Researcher: How does a nanobody grip a helix and its neighbouring loop when they mix acidic and basic side chains with only small greasy patches? That is the problem posed by this site on bacterial redox-active disulfide protein 2.

The target: MQIQVLGSGCPTCKKLFELTKQAVAELDLKTEVEYVTDVSKIIEMSVMSSPVLAIDGKPVLLGFLPDIEKIKSILSSGKKTEVKPSKCCCGGKC

The starting nanobody: DVQLQASGGGSVQAGGSLRLSCVASQNLSDSTDLGWYRQVPGSQRERVALIYRTIIRYAGSVEGRFTISRDNAKNSIYLQMNNLKPEDSAVYYCRAQDMRAYWGQGTQVTVSS

Modeller: It has to pair charges and cover nonpolar surface at once. Every structure and outcome here is computed, with no experimental confirmation. Numbering runs sequentially along each chain, not by an antibody scheme, and all swaps are in the binder.

Researcher: The first trial makes I55L and Y58L in CDR2. Good or bad for predicted binding?

Modeller: Very bad. Ile55 rests against the target's Ala25 and Glu26, while Tyr58 only grazes target Lys30. The variant has no reliable placement, so the contacts cannot say which leucine is responsible.

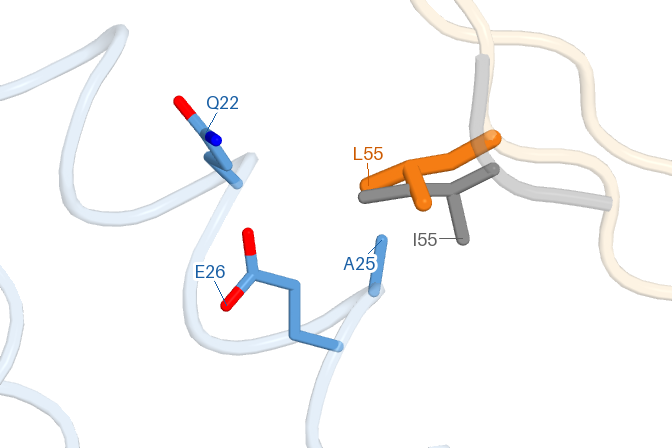
I55L beside target Gln22, Ala25 and Glu26, with the old side chain gray, the new one orange and target residues blue. Throughout, dashed lines are the polar contacts of just the one model drawn; some don't hold up in repeat predictions, and the text doesn't count them.

Researcher: Is the variant with D33Y, I55Y and M99F, one swap per CDR, a stronger or weaker binder in the prediction?

Modeller: Weaker. Asp33 forms a salt bridge with target Lys21, and Met99 lies against target Phe17 and Tyr35. Tyrosine cannot keep that bridge, and three new rings may crowd the site, but the pose is too uncertain to tell.

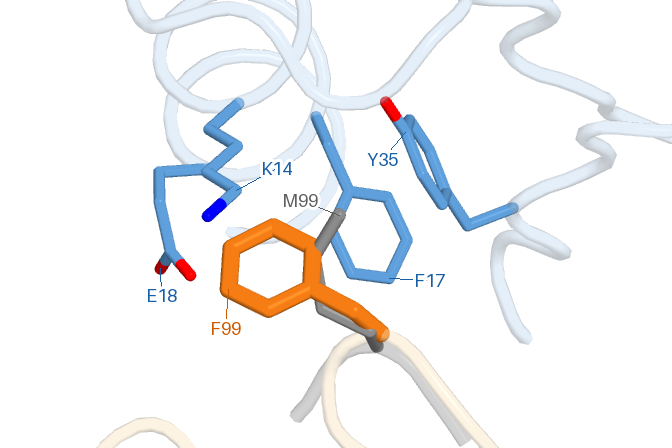
M99F with target Lys14, Phe17, Glu18 and Tyr35.

Researcher: Can R53T with I55N, both in CDR2, be expected to out-bind the starting design?

Modeller: No, it falls far short. Arg53 pairs with target Glu18 and hydrogen-bonds to Gln22. Threonine lacks its charge and reach, and asparagine makes position 55 polar. Either could matter, as no dependable pose emerges.

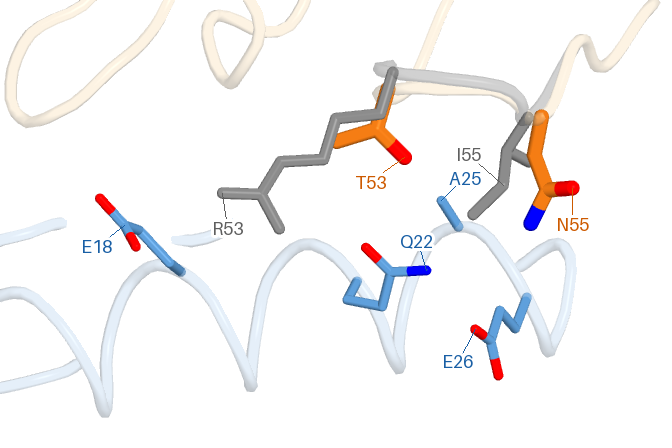
I55N and R53T laid onto the earlier design's pose, near target Glu18, Gln22, Ala25 and Glu26.

Researcher: Consider S31N in CDR1 and D98E in CDR3. Do they raise, lower or preserve predicted binding?

Modeller: They raise it, and this becomes the working design. Asn31 keeps serine's contact with target Glu18 and its backbone hydrogen bond to Lys21, and adds a hydrogen bond to Glu18. Asp98 only brushed the target, whereas Glu98 bonds to Lys21 through its backbone. Either new bond could explain the gain.

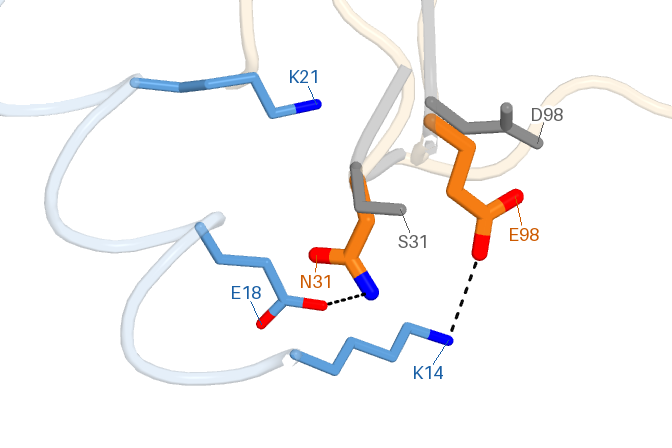
S31N and D98E with target Lys14, Glu18 and Lys21.

Researcher: How do the predictions categorise Y52H with R57L in CDR2: affinity-enhancing, reducing or neutral?

Modeller: Strongly affinity-reducing. Tyr52 covers the target's Lys21 and Gln22 and bonds to the backbone of Glu18. Arg57 bonds to the backbone of Ala25 and Glu26. Histidine is shorter and leucine's side chain cannot hydrogen-bond, so both anchors may go, though the new arrangement is unresolved.

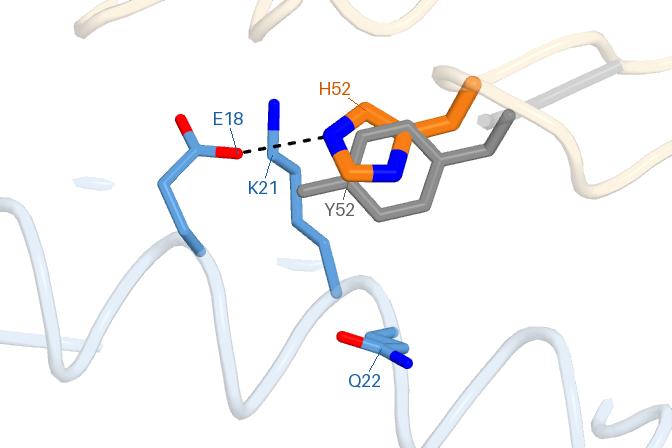
Y52H with target Glu18, Lys21 and Gln22.

Researcher: Is modelled binding better after N31K, Y52R and Q97W, or not?

Modeller: Not; it is far worse. Besides replacing Asn31 and Tyr52, this changes Gln97 in CDR3, which touches target Phe17 and makes hydrogen bonds with Lys21 and the Val33 backbone. Two new positive charges near Lys21 may be unwelcome, but no credible pose supports that guess.

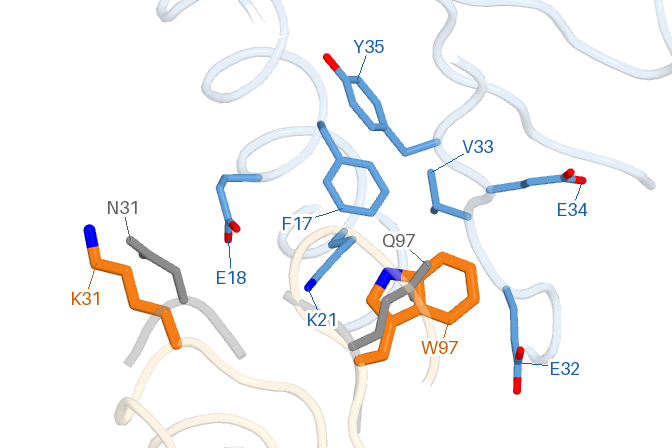
Q97W and N31K near target Phe17, Glu18, Lys21 and Val33.

Researcher: R57K, Q97W and E98Q: good or bad for computed binding?

Modeller: Very bad. Lysine keeps Arg57's charge but offers fewer ways to bond to the target's backbone, and Gln98 drops a negative charge near target Lys21. Bulky Trp97 is now common to two poorly placed variants, which makes it suspect without isolating it.

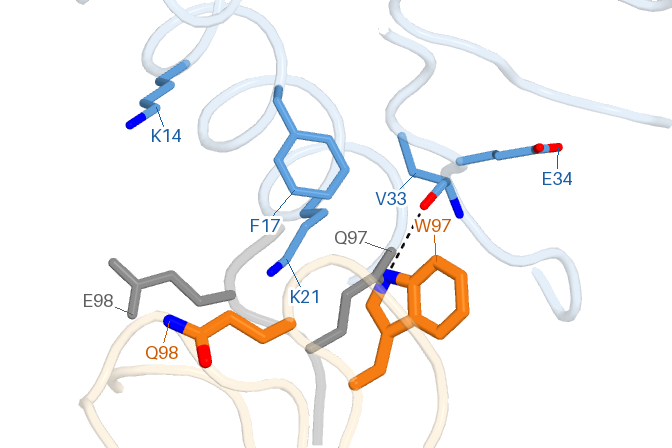
Q97W and E98Q near target Lys14, Phe17, Lys21 and Val33.

Researcher: With D30I, I55T and M99Y, is the binder predicted to be stronger or weaker than the working design?

Modeller: Stronger, so all three carry forward. Tyr99 keeps methionine's contacts with target Lys14, Phe17 and Tyr35, and also reaches Glu18 with a hydrogen bond. Thr55 retains Ala25 but gives up Gln22 and Glu26, and position 30 in CDR1 makes no lasting contact either way. Tyr99 is the likeliest contributor, though it is not tested alone.

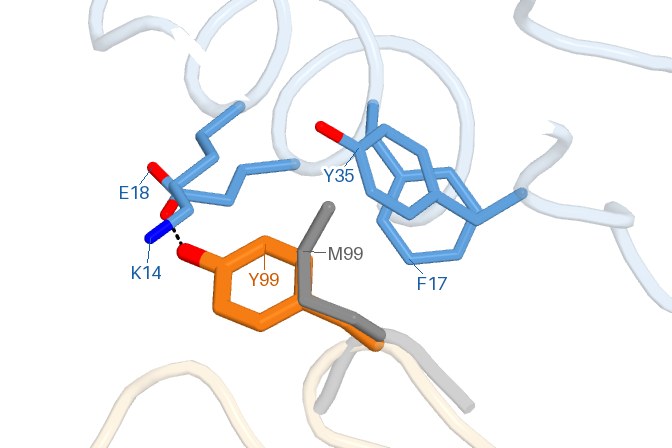
M99Y with target Lys14, Phe17, Glu18 and Tyr35.

Researcher: Can Q97L with Y99N, both in CDR3, out-bind that design in the prediction?

Modeller: No, it falls well short and cannot be placed with confidence. Leucine has no side-chain amide for hydrogen bonding, and asparagine is probably too small to cover the target's Phe17 and Tyr35.

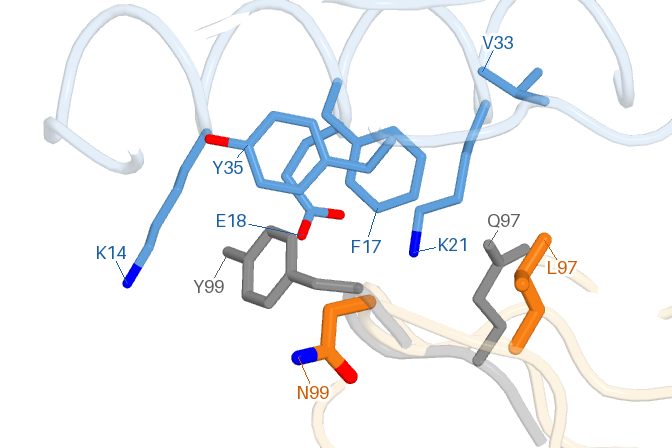
Q97L and Y99N near target Phe17, Glu18, Lys21 and Tyr35.

Researcher: Consider N31S, E98D and Y99M. Is binding expected to rise, fall or hold?

Modeller: It falls sharply, and the pose becomes uncertain. These reversions remove the residues that added bonds to target Glu18 and Lys21. Only Ile30 and Thr55 still differ from the start, so that pair seems unable to sustain the earlier gains.

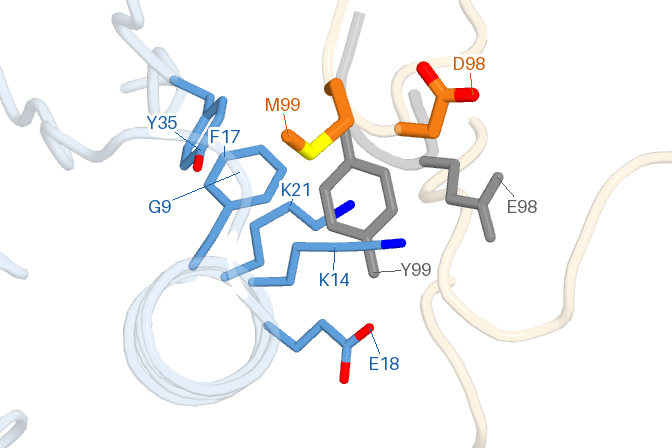
Y99M and E98D near target Lys14, Phe17, Glu18 and Lys21.

Researcher: Into which category of predicted affinity does E98D with Y99E go?

Modeller: Strongly affinity-reducing. Glu99 gains a salt bridge with target Lys14 and keeps touching Tyr35, but loses Phe17 and Glu18. Asp98 loses the backbone bond to Lys21. Binder Arg95 also gains a salt bridge, with target Glu32, yet the new charge pairs apparently cannot repay those losses.

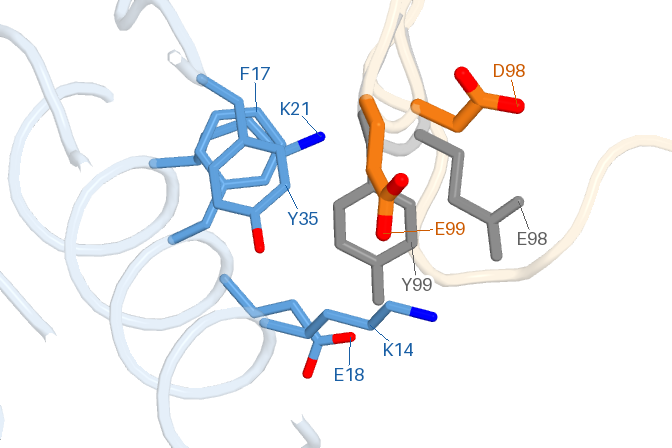
Y99E and E98D with target Lys14, Phe17, Glu18, Lys21 and Tyr35.

Researcher: Is computed binding better after R53Q in CDR2 and A101D in CDR3?

Modeller: No, it is much worse. Arg53's salt bridge with target Glu18 disappears, and Gln53 merely skims Gln22. Position 101 has no persistent target contact before or after, so the lost bridge is the most visible cost in this setting.

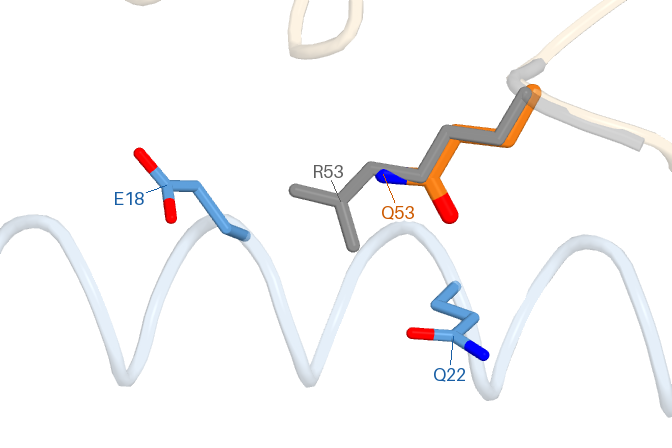
R53Q with target Glu18 and Gln22.

Researcher: Are Y52L and Y99F good or bad for modelled binding?

Modeller: Very bad. Both tyrosines hydrogen-bond to target Glu18, Tyr52 through that residue's backbone, and both swaps remove a hydroxyl. Those bonds may matter, but Leu52 also loses the ring, and there is no trustworthy pose to separate the effects.

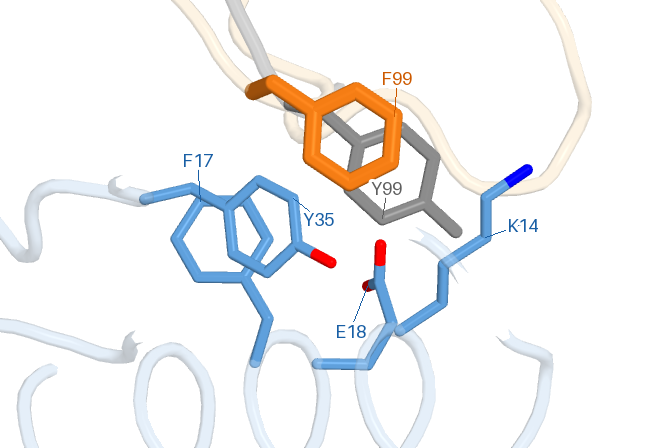
Y99F with target Lys14, Phe17, Glu18 and Tyr35.

Researcher: Do L50F and Y58R in CDR2, with R95S in CDR3, give a stronger or weaker predicted binder?

Modeller: Much weaker, with no settled position on the target. Leu50 sits against target Ala25, where phenylalanine may be too large. Arg58 brings positive charge near target Lys30, and Ser95 is probably too short to keep arginine's contact with Glu32.

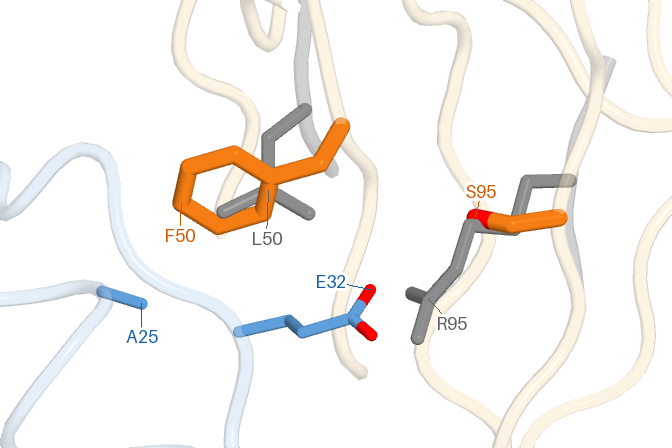
L50F and R95S with target Ala25 and Glu32.

Researcher: Can Y58F with R95S be expected to out-bind the working design?

Modeller: No, it falls far short, again without a clear pose. Y58F only trims a hydroxyl from a residue at the fringe of the interface. That points towards losing Arg95 beside target Glu32, though R95S is never tried alone.

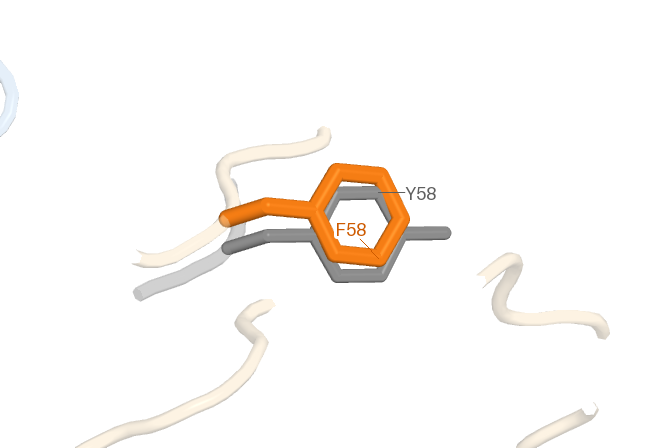
Y58F, with no target residue close enough to be drawn.

Researcher: Consider D33W, R53Q and A101D together. Do they raise, lower or preserve predicted binding?

Modeller: They raise it, and all three enter the working design. Trp33 trades the salt bridge with target Lys21 for packing against Lys21 and Val24, plus a hydrogen bond to Glu32. Gln53 again loses the Glu18 bridge, and Asp101 stays out of contact.

Nearby, framework Arg47 leaves target Asp28 and the like-charged Lys30, bonding instead to Glu32 and the Thr31 backbone. Arg95 also forms a salt bridge with Glu32. Since R53Q and A101D fare badly on the same design without it, D33W makes the difference. Its ring probably covers nonpolar surface, while removing the aspartate may free the arginines to engage Glu32.

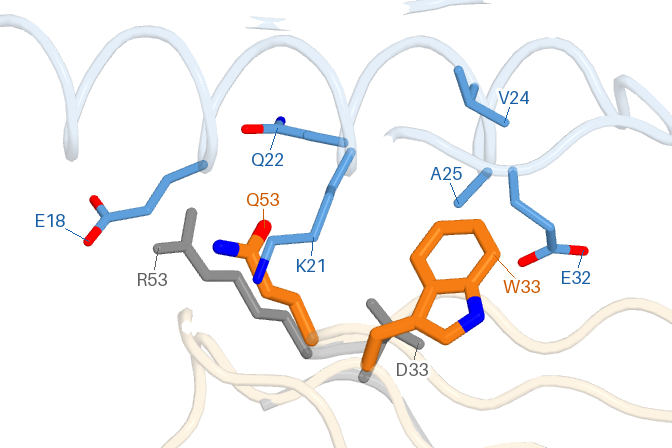
D33W and R53Q with target Glu18, Lys21, Gln22, Val24, Ala25 and Glu32.

Researcher: How would you categorise the modelled effect of N31E, T55I and Y99R on affinity?

Modeller: Strongly affinity-reducing. Glu31 replaces a hydrogen bond to target Glu18 with a like-charge encounter. Arg99 puts positive charge by target Lys14 and loses Phe17 and Glu18. Ile55 regains Glu26, and Gln97 exchanges its Lys21 bond for one to the Val33 backbone. Repulsion and the missing ring plausibly dominate.

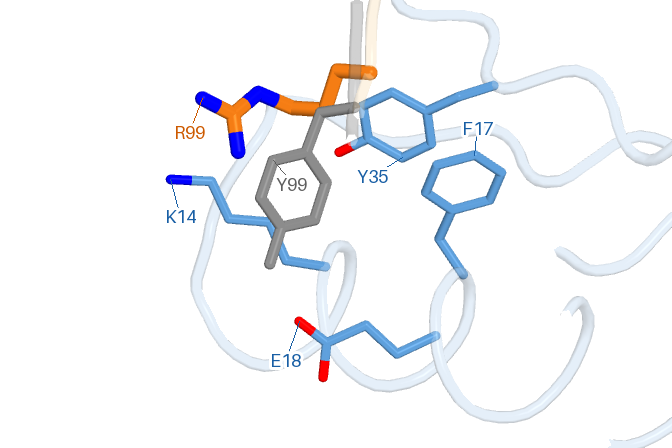
Y99R with target Lys14, Phe17, Glu18 and Tyr35.

Researcher: Is predicted binding better after N31L, L50I and Y58F, or not?

Modeller: Not; it is worse. Leu31 still touches target Glu18 but cannot hydrogen-bond to it, Ile50 hardly reaches Ala25, and Phe58 stays peripheral. Trp33 picks up Ala25 and Arg47 touches Lys30, but Trp33 loses its Glu32 bond and Tyr99 its packing against Glu18. Several small losses seem to add up.

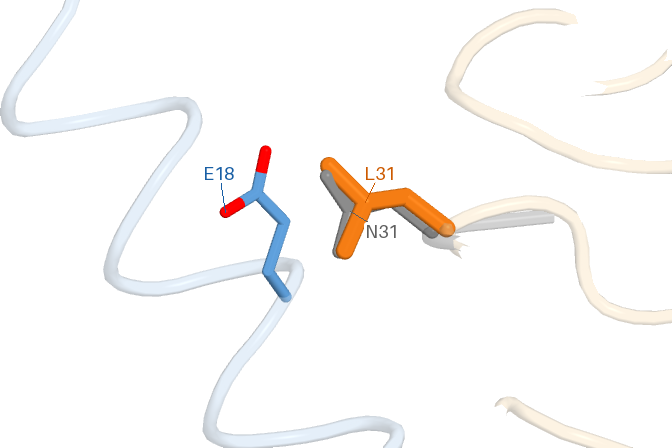
N31L with target Glu18.

Researcher: Which design comes out best overall?

Modeller: The one carrying D30I, S31N, D33W, R53Q, I55T, D98E, M99Y and A101D. It has a confidently modelled interface and is predicted to bind far better than the start.

Its sequence: DVQLQASGGGSVQAGGSLRLSCVASQNLSINTWLGWYRQVPGSQRERVALIYQTTIRYAGSVEGRFTISRDNAKNSIYLQMNNLKPEDSAVYYCRAQEYRDYWGQGTQVTVSS

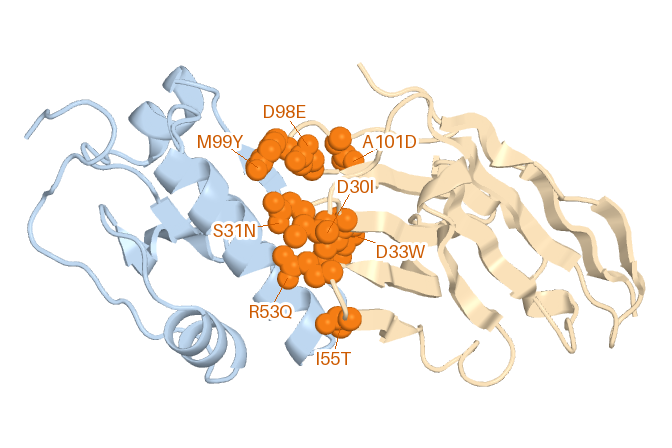
The whole final complex, target pale blue and binder pale orange, with side chains that differ from the start as orange spheres.

Researcher: What does this target want from a binder?

Modeller: The predictions favor aromatic side chains that both cover surface and hydrogen-bond. Trp33, the best-isolated gain, spans target Lys21 and Val24 and bonds to Glu32. Tyr99 covers Lys14, Phe17 and Tyr35 and bonds to Glu18, while Tyr52 lies along the helix.

Around them, they favor neutral, polar Asn31 beside target Glu18, with Gln97 and Glu98 offering backbone bonds to Lys21. The binder's Tyr37, Arg47 and Arg95 converge on target Glu32, Arg57 holds the backbone at the helix end, and Leu50 and Thr55 meet Ala25.

They disfavor like charges beside target Glu18 or Lys14, giving up the tyrosines for salt bridges or plain grease, and replacing Arg57, Arg95 or Gln97. Most of that evidence comes from combined swaps, so it is firmer for the pattern than for any single position.